# A nanobody against a mycobacterial STAS domain

The target is a STAS domain-containing protein from Mycobacteriaceae, shown here as a sequence that may cover only one domain. The site is a largely helical surface with adjoining loops, and the binder is a 112-residue nanobody.

Target sequence: MSLATGFPTDEPALPRERVRFATTTSARASVMIVTADGELDAANALSLGKHVEGELESASRLVVDLRGLEFFGVQGFSILHRINVMCSRYSVNWVVLAGTEVDRVLRVCDPDGGLPVANSMEAAVATVTRPPRSHLRLVTSR

Starting nanobody: EVQLVESGGGLVQAGGSLRLSCVASGINVGTVMMAWYRQPPGNERDWVATIFKRLIEYADSVKGRFTVSRDNAKNTLYLQMNSLEPEDTATYYCWDDFGWIWGQGTLVTVSS

Numbering runs sequentially along each chain and follows no antibody scheme. Every structure here is computed, and every verdict on binding comes from a prediction of the interface, with nothing measured.

At the start, the nanobody's CDR2 lies across the target's V74, F77, V108 and C109, while CDR3 reaches its S78 and R82. Each design is compared with the baseline, the best sequence so far, and swaps are always in the nanobody.

## CDR2 and CDR3 against the helices

F52I, in CDR2, makes the nanobody less likely to bind, by the model. The original ring rests against the target's V74, F77 and C109. With isoleucine there is no reliable placement of the binder, suggesting that a short, branched chain covers this hydrophobic patch poorly.

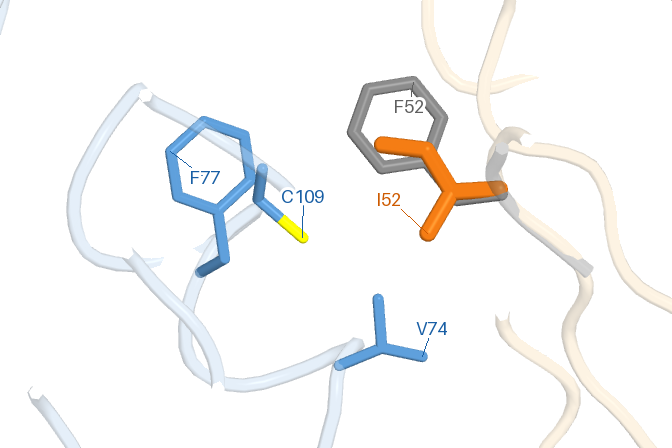
F52I overlaid on the earlier pose beside target V74, F77 and C109, with the old side chain gray, the new one orange and target residues blue. The close-ups each come from a single predicted structure, whose polar contacts are dashed; only those that persist from model to model count as bonds in the text.

D97Y/W100D, in CDR3, also lowers the predicted chance of binding. In the baseline, D97 hydrogen-bonds to the target's S78 and, through backbone, to its R82, while W100 leans on that arginine. The variant has no dependable pose, and either swap could be responsible.

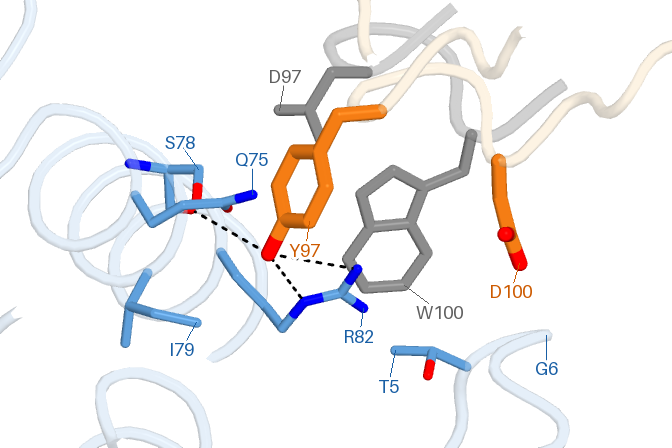
D97Y/W100D, with target residues including Q75, S78, I79 and R82.

With F52L, the model again finds binding less likely. It cannot settle on a pose that replaces the ring's contacts with target V74, F77 and C109. Leucine is amply hydrophobic, so the missing ingredient is probably a broad, flat face.

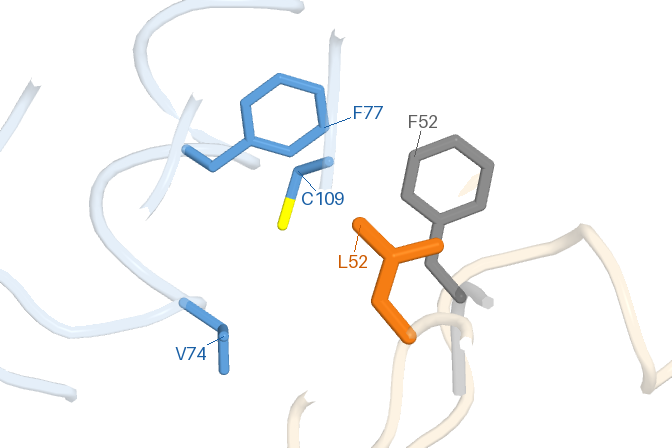
F52L beside target V74, F77 and C109.

F52Y/R54T is more likely to bind, by the model, and becomes the baseline. Tyrosine keeps the ring against target V74, F77 and C109, while threonine only grazes the target's V108, where arginine lay more fully. The contacts do not explain the gain, and neither swap can claim it alone.

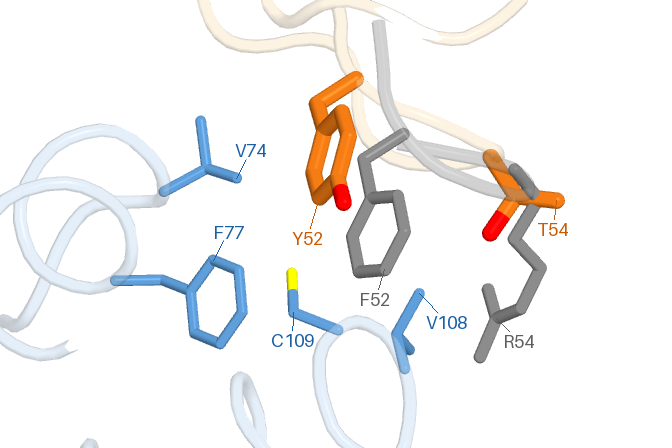
F52Y/R54T with target V74, F77, V108 and C109.

Y52H makes predicted binding far less likely. Tyrosine's hold on target V74, F77 and C109 gives way to an uncertain pose. Histidine is aromatic, but its smaller, more polar ring seems a poor match for this greasy surface.

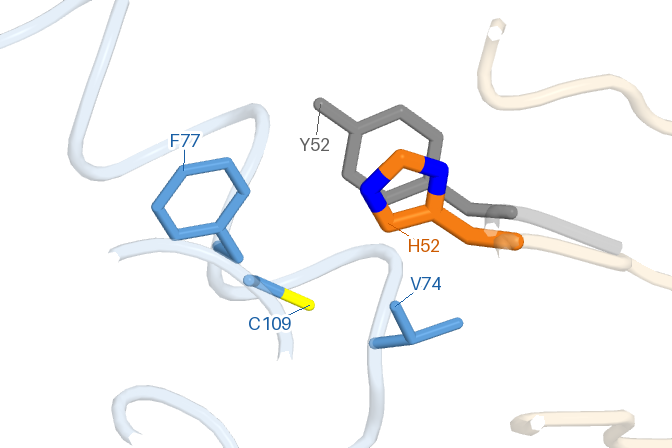
Y52H next to target V74, F77 and C109.

## Around position 55

The model rates L55G/W100Y much less likely to bind. The baseline's L55, in CDR2, sits against target V74 and V108, and its W100 against target R82; the variant cannot be placed reliably. Glycine removes a hydrophobic side chain and may loosen the loop, though the tyrosine could share the blame.

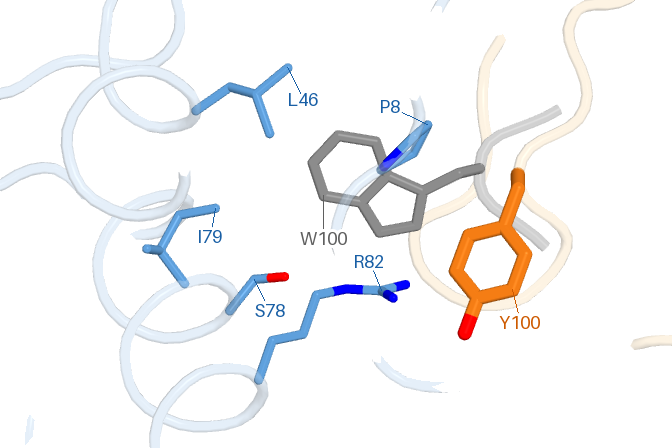
W100Y overlaid on the earlier pose, near target residues including S78, I79 and R82.

L55Y alone sharply cuts the modelled chance of binding. Where leucine meets the target's V74 and V108, tyrosine yields no trustworthy arrangement. Its extra length or its hydroxyl may be hard to accommodate among the valines.

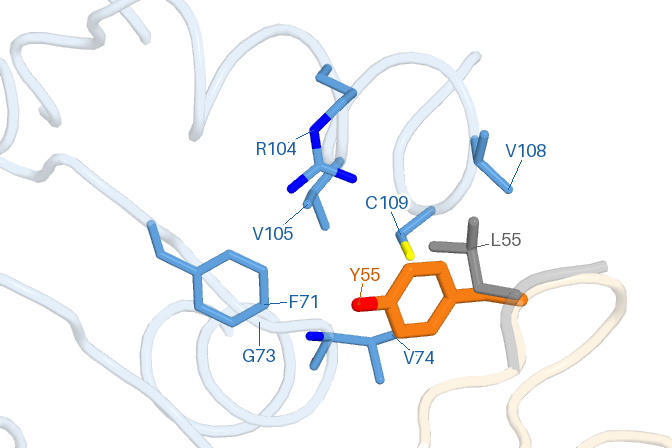
L55Y overlaid on the earlier pose, with target residues including V74, R104, V105, V108 and C109.

Y52T/L55I is also far less likely to bind, in the model's view. The two original side chains together cover target V74, F77, V108 and C109, and without them the pose is unresolved. Losing the ring fits the earlier results at 52, so this says little about isoleucine at 55.

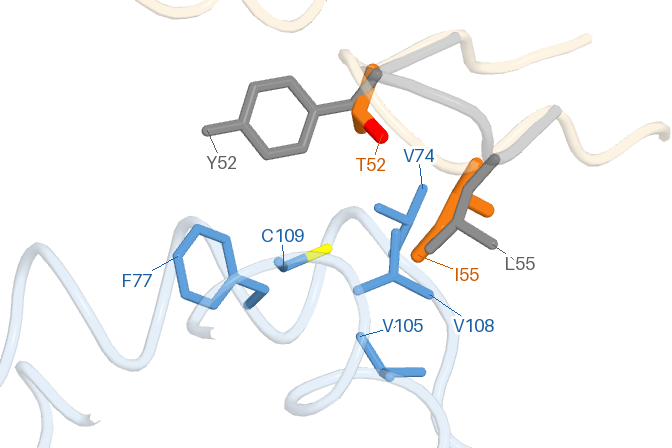
Y52T/L55I overlaid on the earlier pose, beside target V74, F77, V105, V108 and C109.

## The rim of the interface

For W95H/F98T, in CDR3, the predicted likelihood of binding drops steeply. W95 only brushes the target's Q75 and F98 has no lasting contact, yet the variant has no convincing pose. Direct contacts do not account for this; one or both aromatics may support the nanobody's own structure.

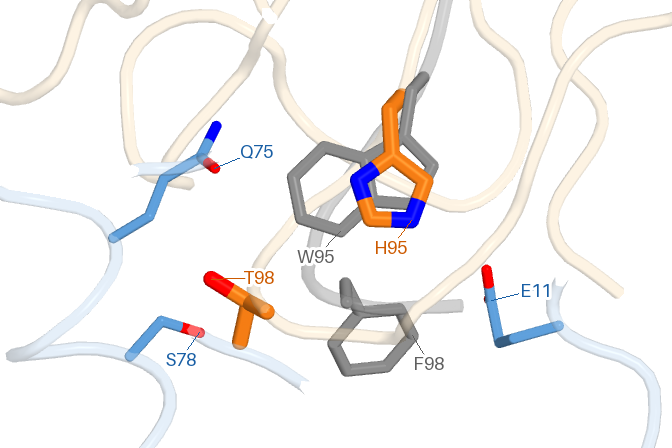
W95H/F98T with target E11, Q75 and S78.

T54A leaves the nanobody less likely to bind, by the model. Threonine's light touch on target V108 disappears with alanine. That is little to lose, so threonine may also help shape CDR2.

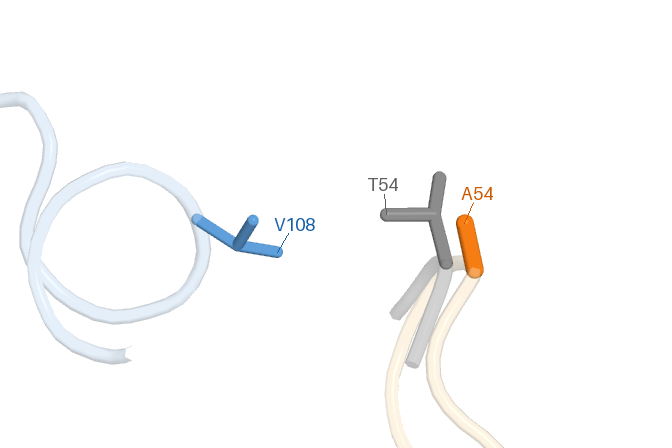
T54A beside target V108.

Binding is likewise predicted to be less likely with A35S/E57D. In CDR2, E57 lies along target G73 and V74 and hydrogen-bonds to the V74 backbone, whereas the shorter aspartate hardly reaches V74. In CDR1, serine loses alanine's faint contact with target Q75.

The pose shifts too: the binder's F98 gains target F77 and H81, but its M33 and T50 stop nestling against Q75, and its Y52 leaves V74. The lost reach at 57 is a plausible cause, though untested on its own.

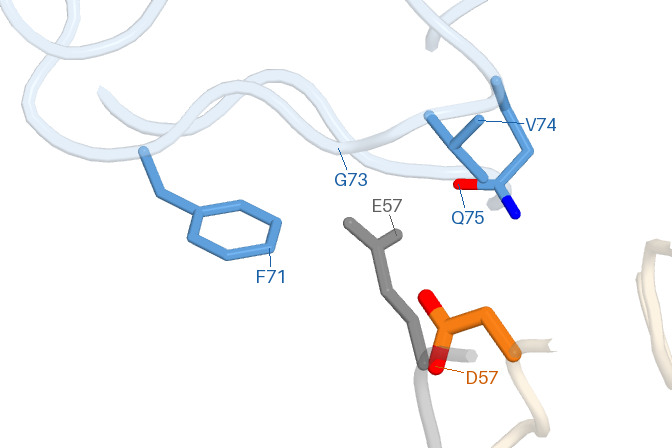
E57D with target F71, G73, V74 and Q75.

W100M raises the modelled likelihood of binding and is carried forward as the baseline. Methionine lies against the target's R82, as tryptophan did. The contacts offer no explanation, but a slimmer, flexible chain may fit this edge more easily.

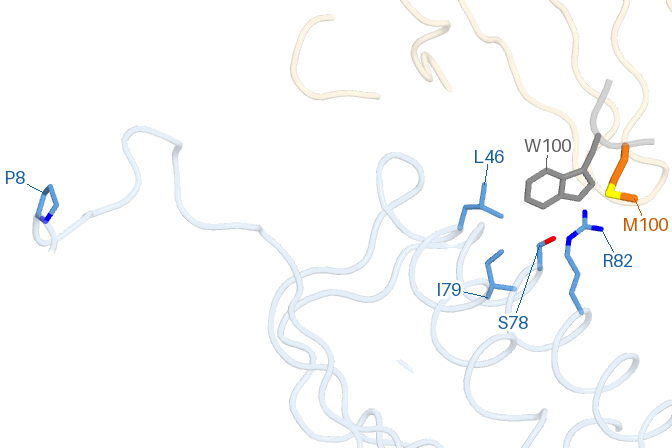
W100M near target P8, L46, S78, I79 and R82.

The model judges F98V far less likely to bind. In this baseline F98 just skims target F77 and R82, and valine makes no consistent contact. So large a penalty for so light a touch suggests that the ring helps hold CDR3 in shape.

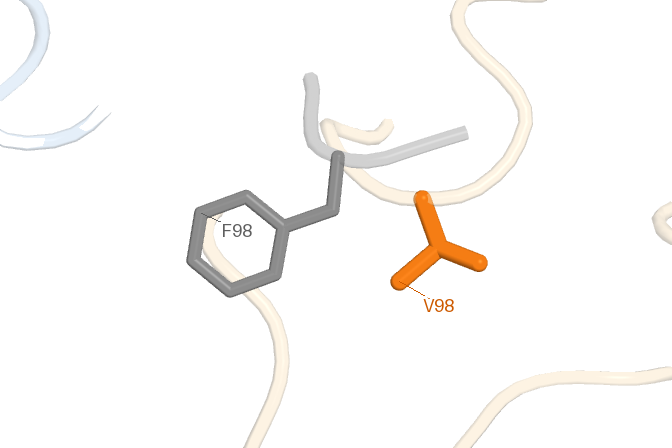
F98V, with the old binder overlaid on the new pose and no target residue close enough to draw.

## The hydrophobic patch and its neighbours

L55F/M100D is more likely to bind, by the model, and takes over as the baseline. Phenylalanine keeps leucine's contacts with target V74 and V108 and adds V105 and C109, while aspartate gives up methionine's contact with R82. Elsewhere, the binder's framework W47 gains target D41 and A43, and its K53 gains C109.

Fuller hydrophobic coverage is an attractive explanation, and would point to the hydroxyl as tyrosine's problem at 55. But position 100 changes too, so the credit stays with the pair.

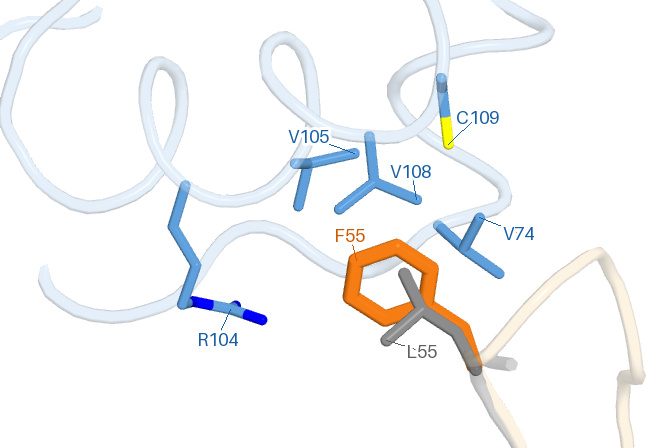
L55F, with the old binder overlaid on the new pose, beside target V74, R104, V105, V108 and C109.

Y52R makes binding much less likely in the prediction. The ring's contacts with target V74, F77 and C109 are replaced by no credible pose. A charged, flexible chain presumably suits this nonpolar patch badly.

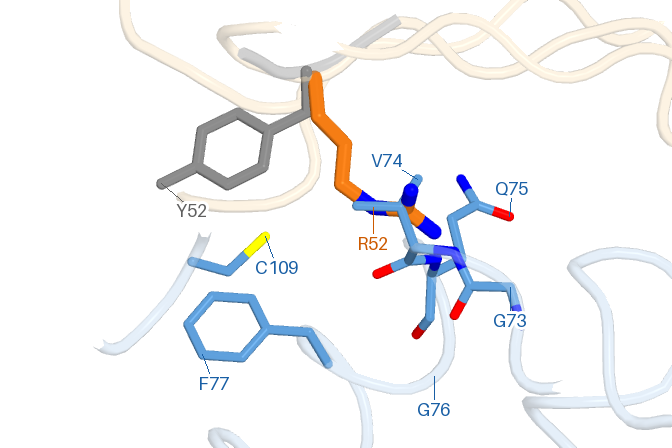
Y52R overlaid on the earlier pose, with target residues including V74, F77 and C109.

With M33L/D100L, the computed chance of binding falls a long way. M33, in CDR1, spans target V74, Q75 and S78, while D100 has no persistent partner; the variant's placement is uncertain. Branched leucine may not fit methionine's slot, but the swap at 100 could also matter.

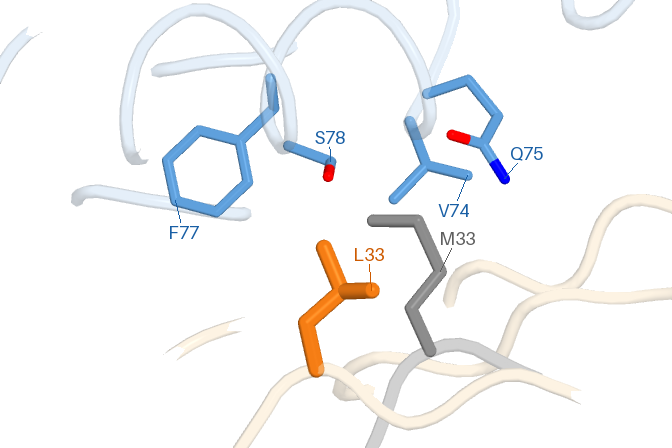
M33L with target V74, Q75, F77 and S78.

## What the target wants

The best design carries F52Y/R54T/L55F/W100D. By the model, it is far more likely to bind than the starting nanobody, and its interface is confidently predicted.

Final nanobody: EVQLVESGGGLVQAGGSLRLSCVASGINVGTVMMAWYRQPPGNERDWVATIYKTFIEYADSVKGRFTVSRDNAKNTLYLQMNSLEPEDTATYYCWDDFGDIWGQGTLVTVSS

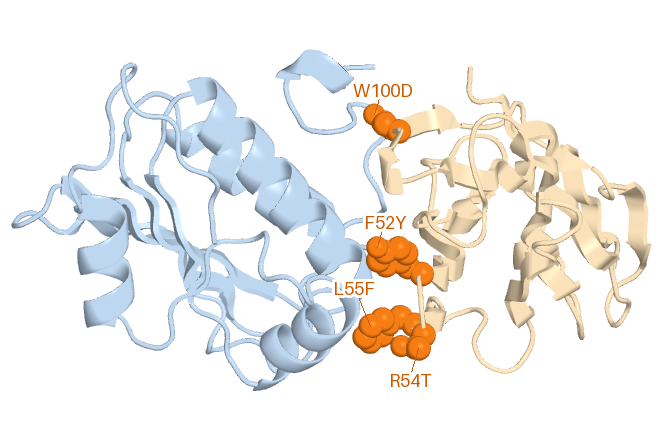
The final complex, with the target pale blue, the binder pale orange and side chains that differ from the start as orange spheres.

The predictions favor covering the target's V74, F77, V105, V108 and C109 with two six-membered rings: tyrosine or phenylalanine at binder position 52, and phenylalanine at 55, the latter tested only alongside D100. The binder's M33 and W47 extend this cover toward target S78 and the D41–A43 loop.

Polar contacts frame the patch. The binder's K53 and E57 hydrogen-bond to the target backbone at V108 and V74, and its Y37 and T50 to Q75. Its D97 bonds to S78 and forms a salt bridge with R82. Most of these are never varied, so their individual worth is inferred.

The model prefers threonine to alanine at 54 and phenylalanine to valine at 98, despite their sparse contacts, and needs no tryptophan at 100. It disfavors aliphatic, small polar or charged side chains at 52 and tyrosine at 55. On the weaker evidence of paired swaps, it also argues against glycine at 55, shortening E57, or replacing M33, W95 or D97.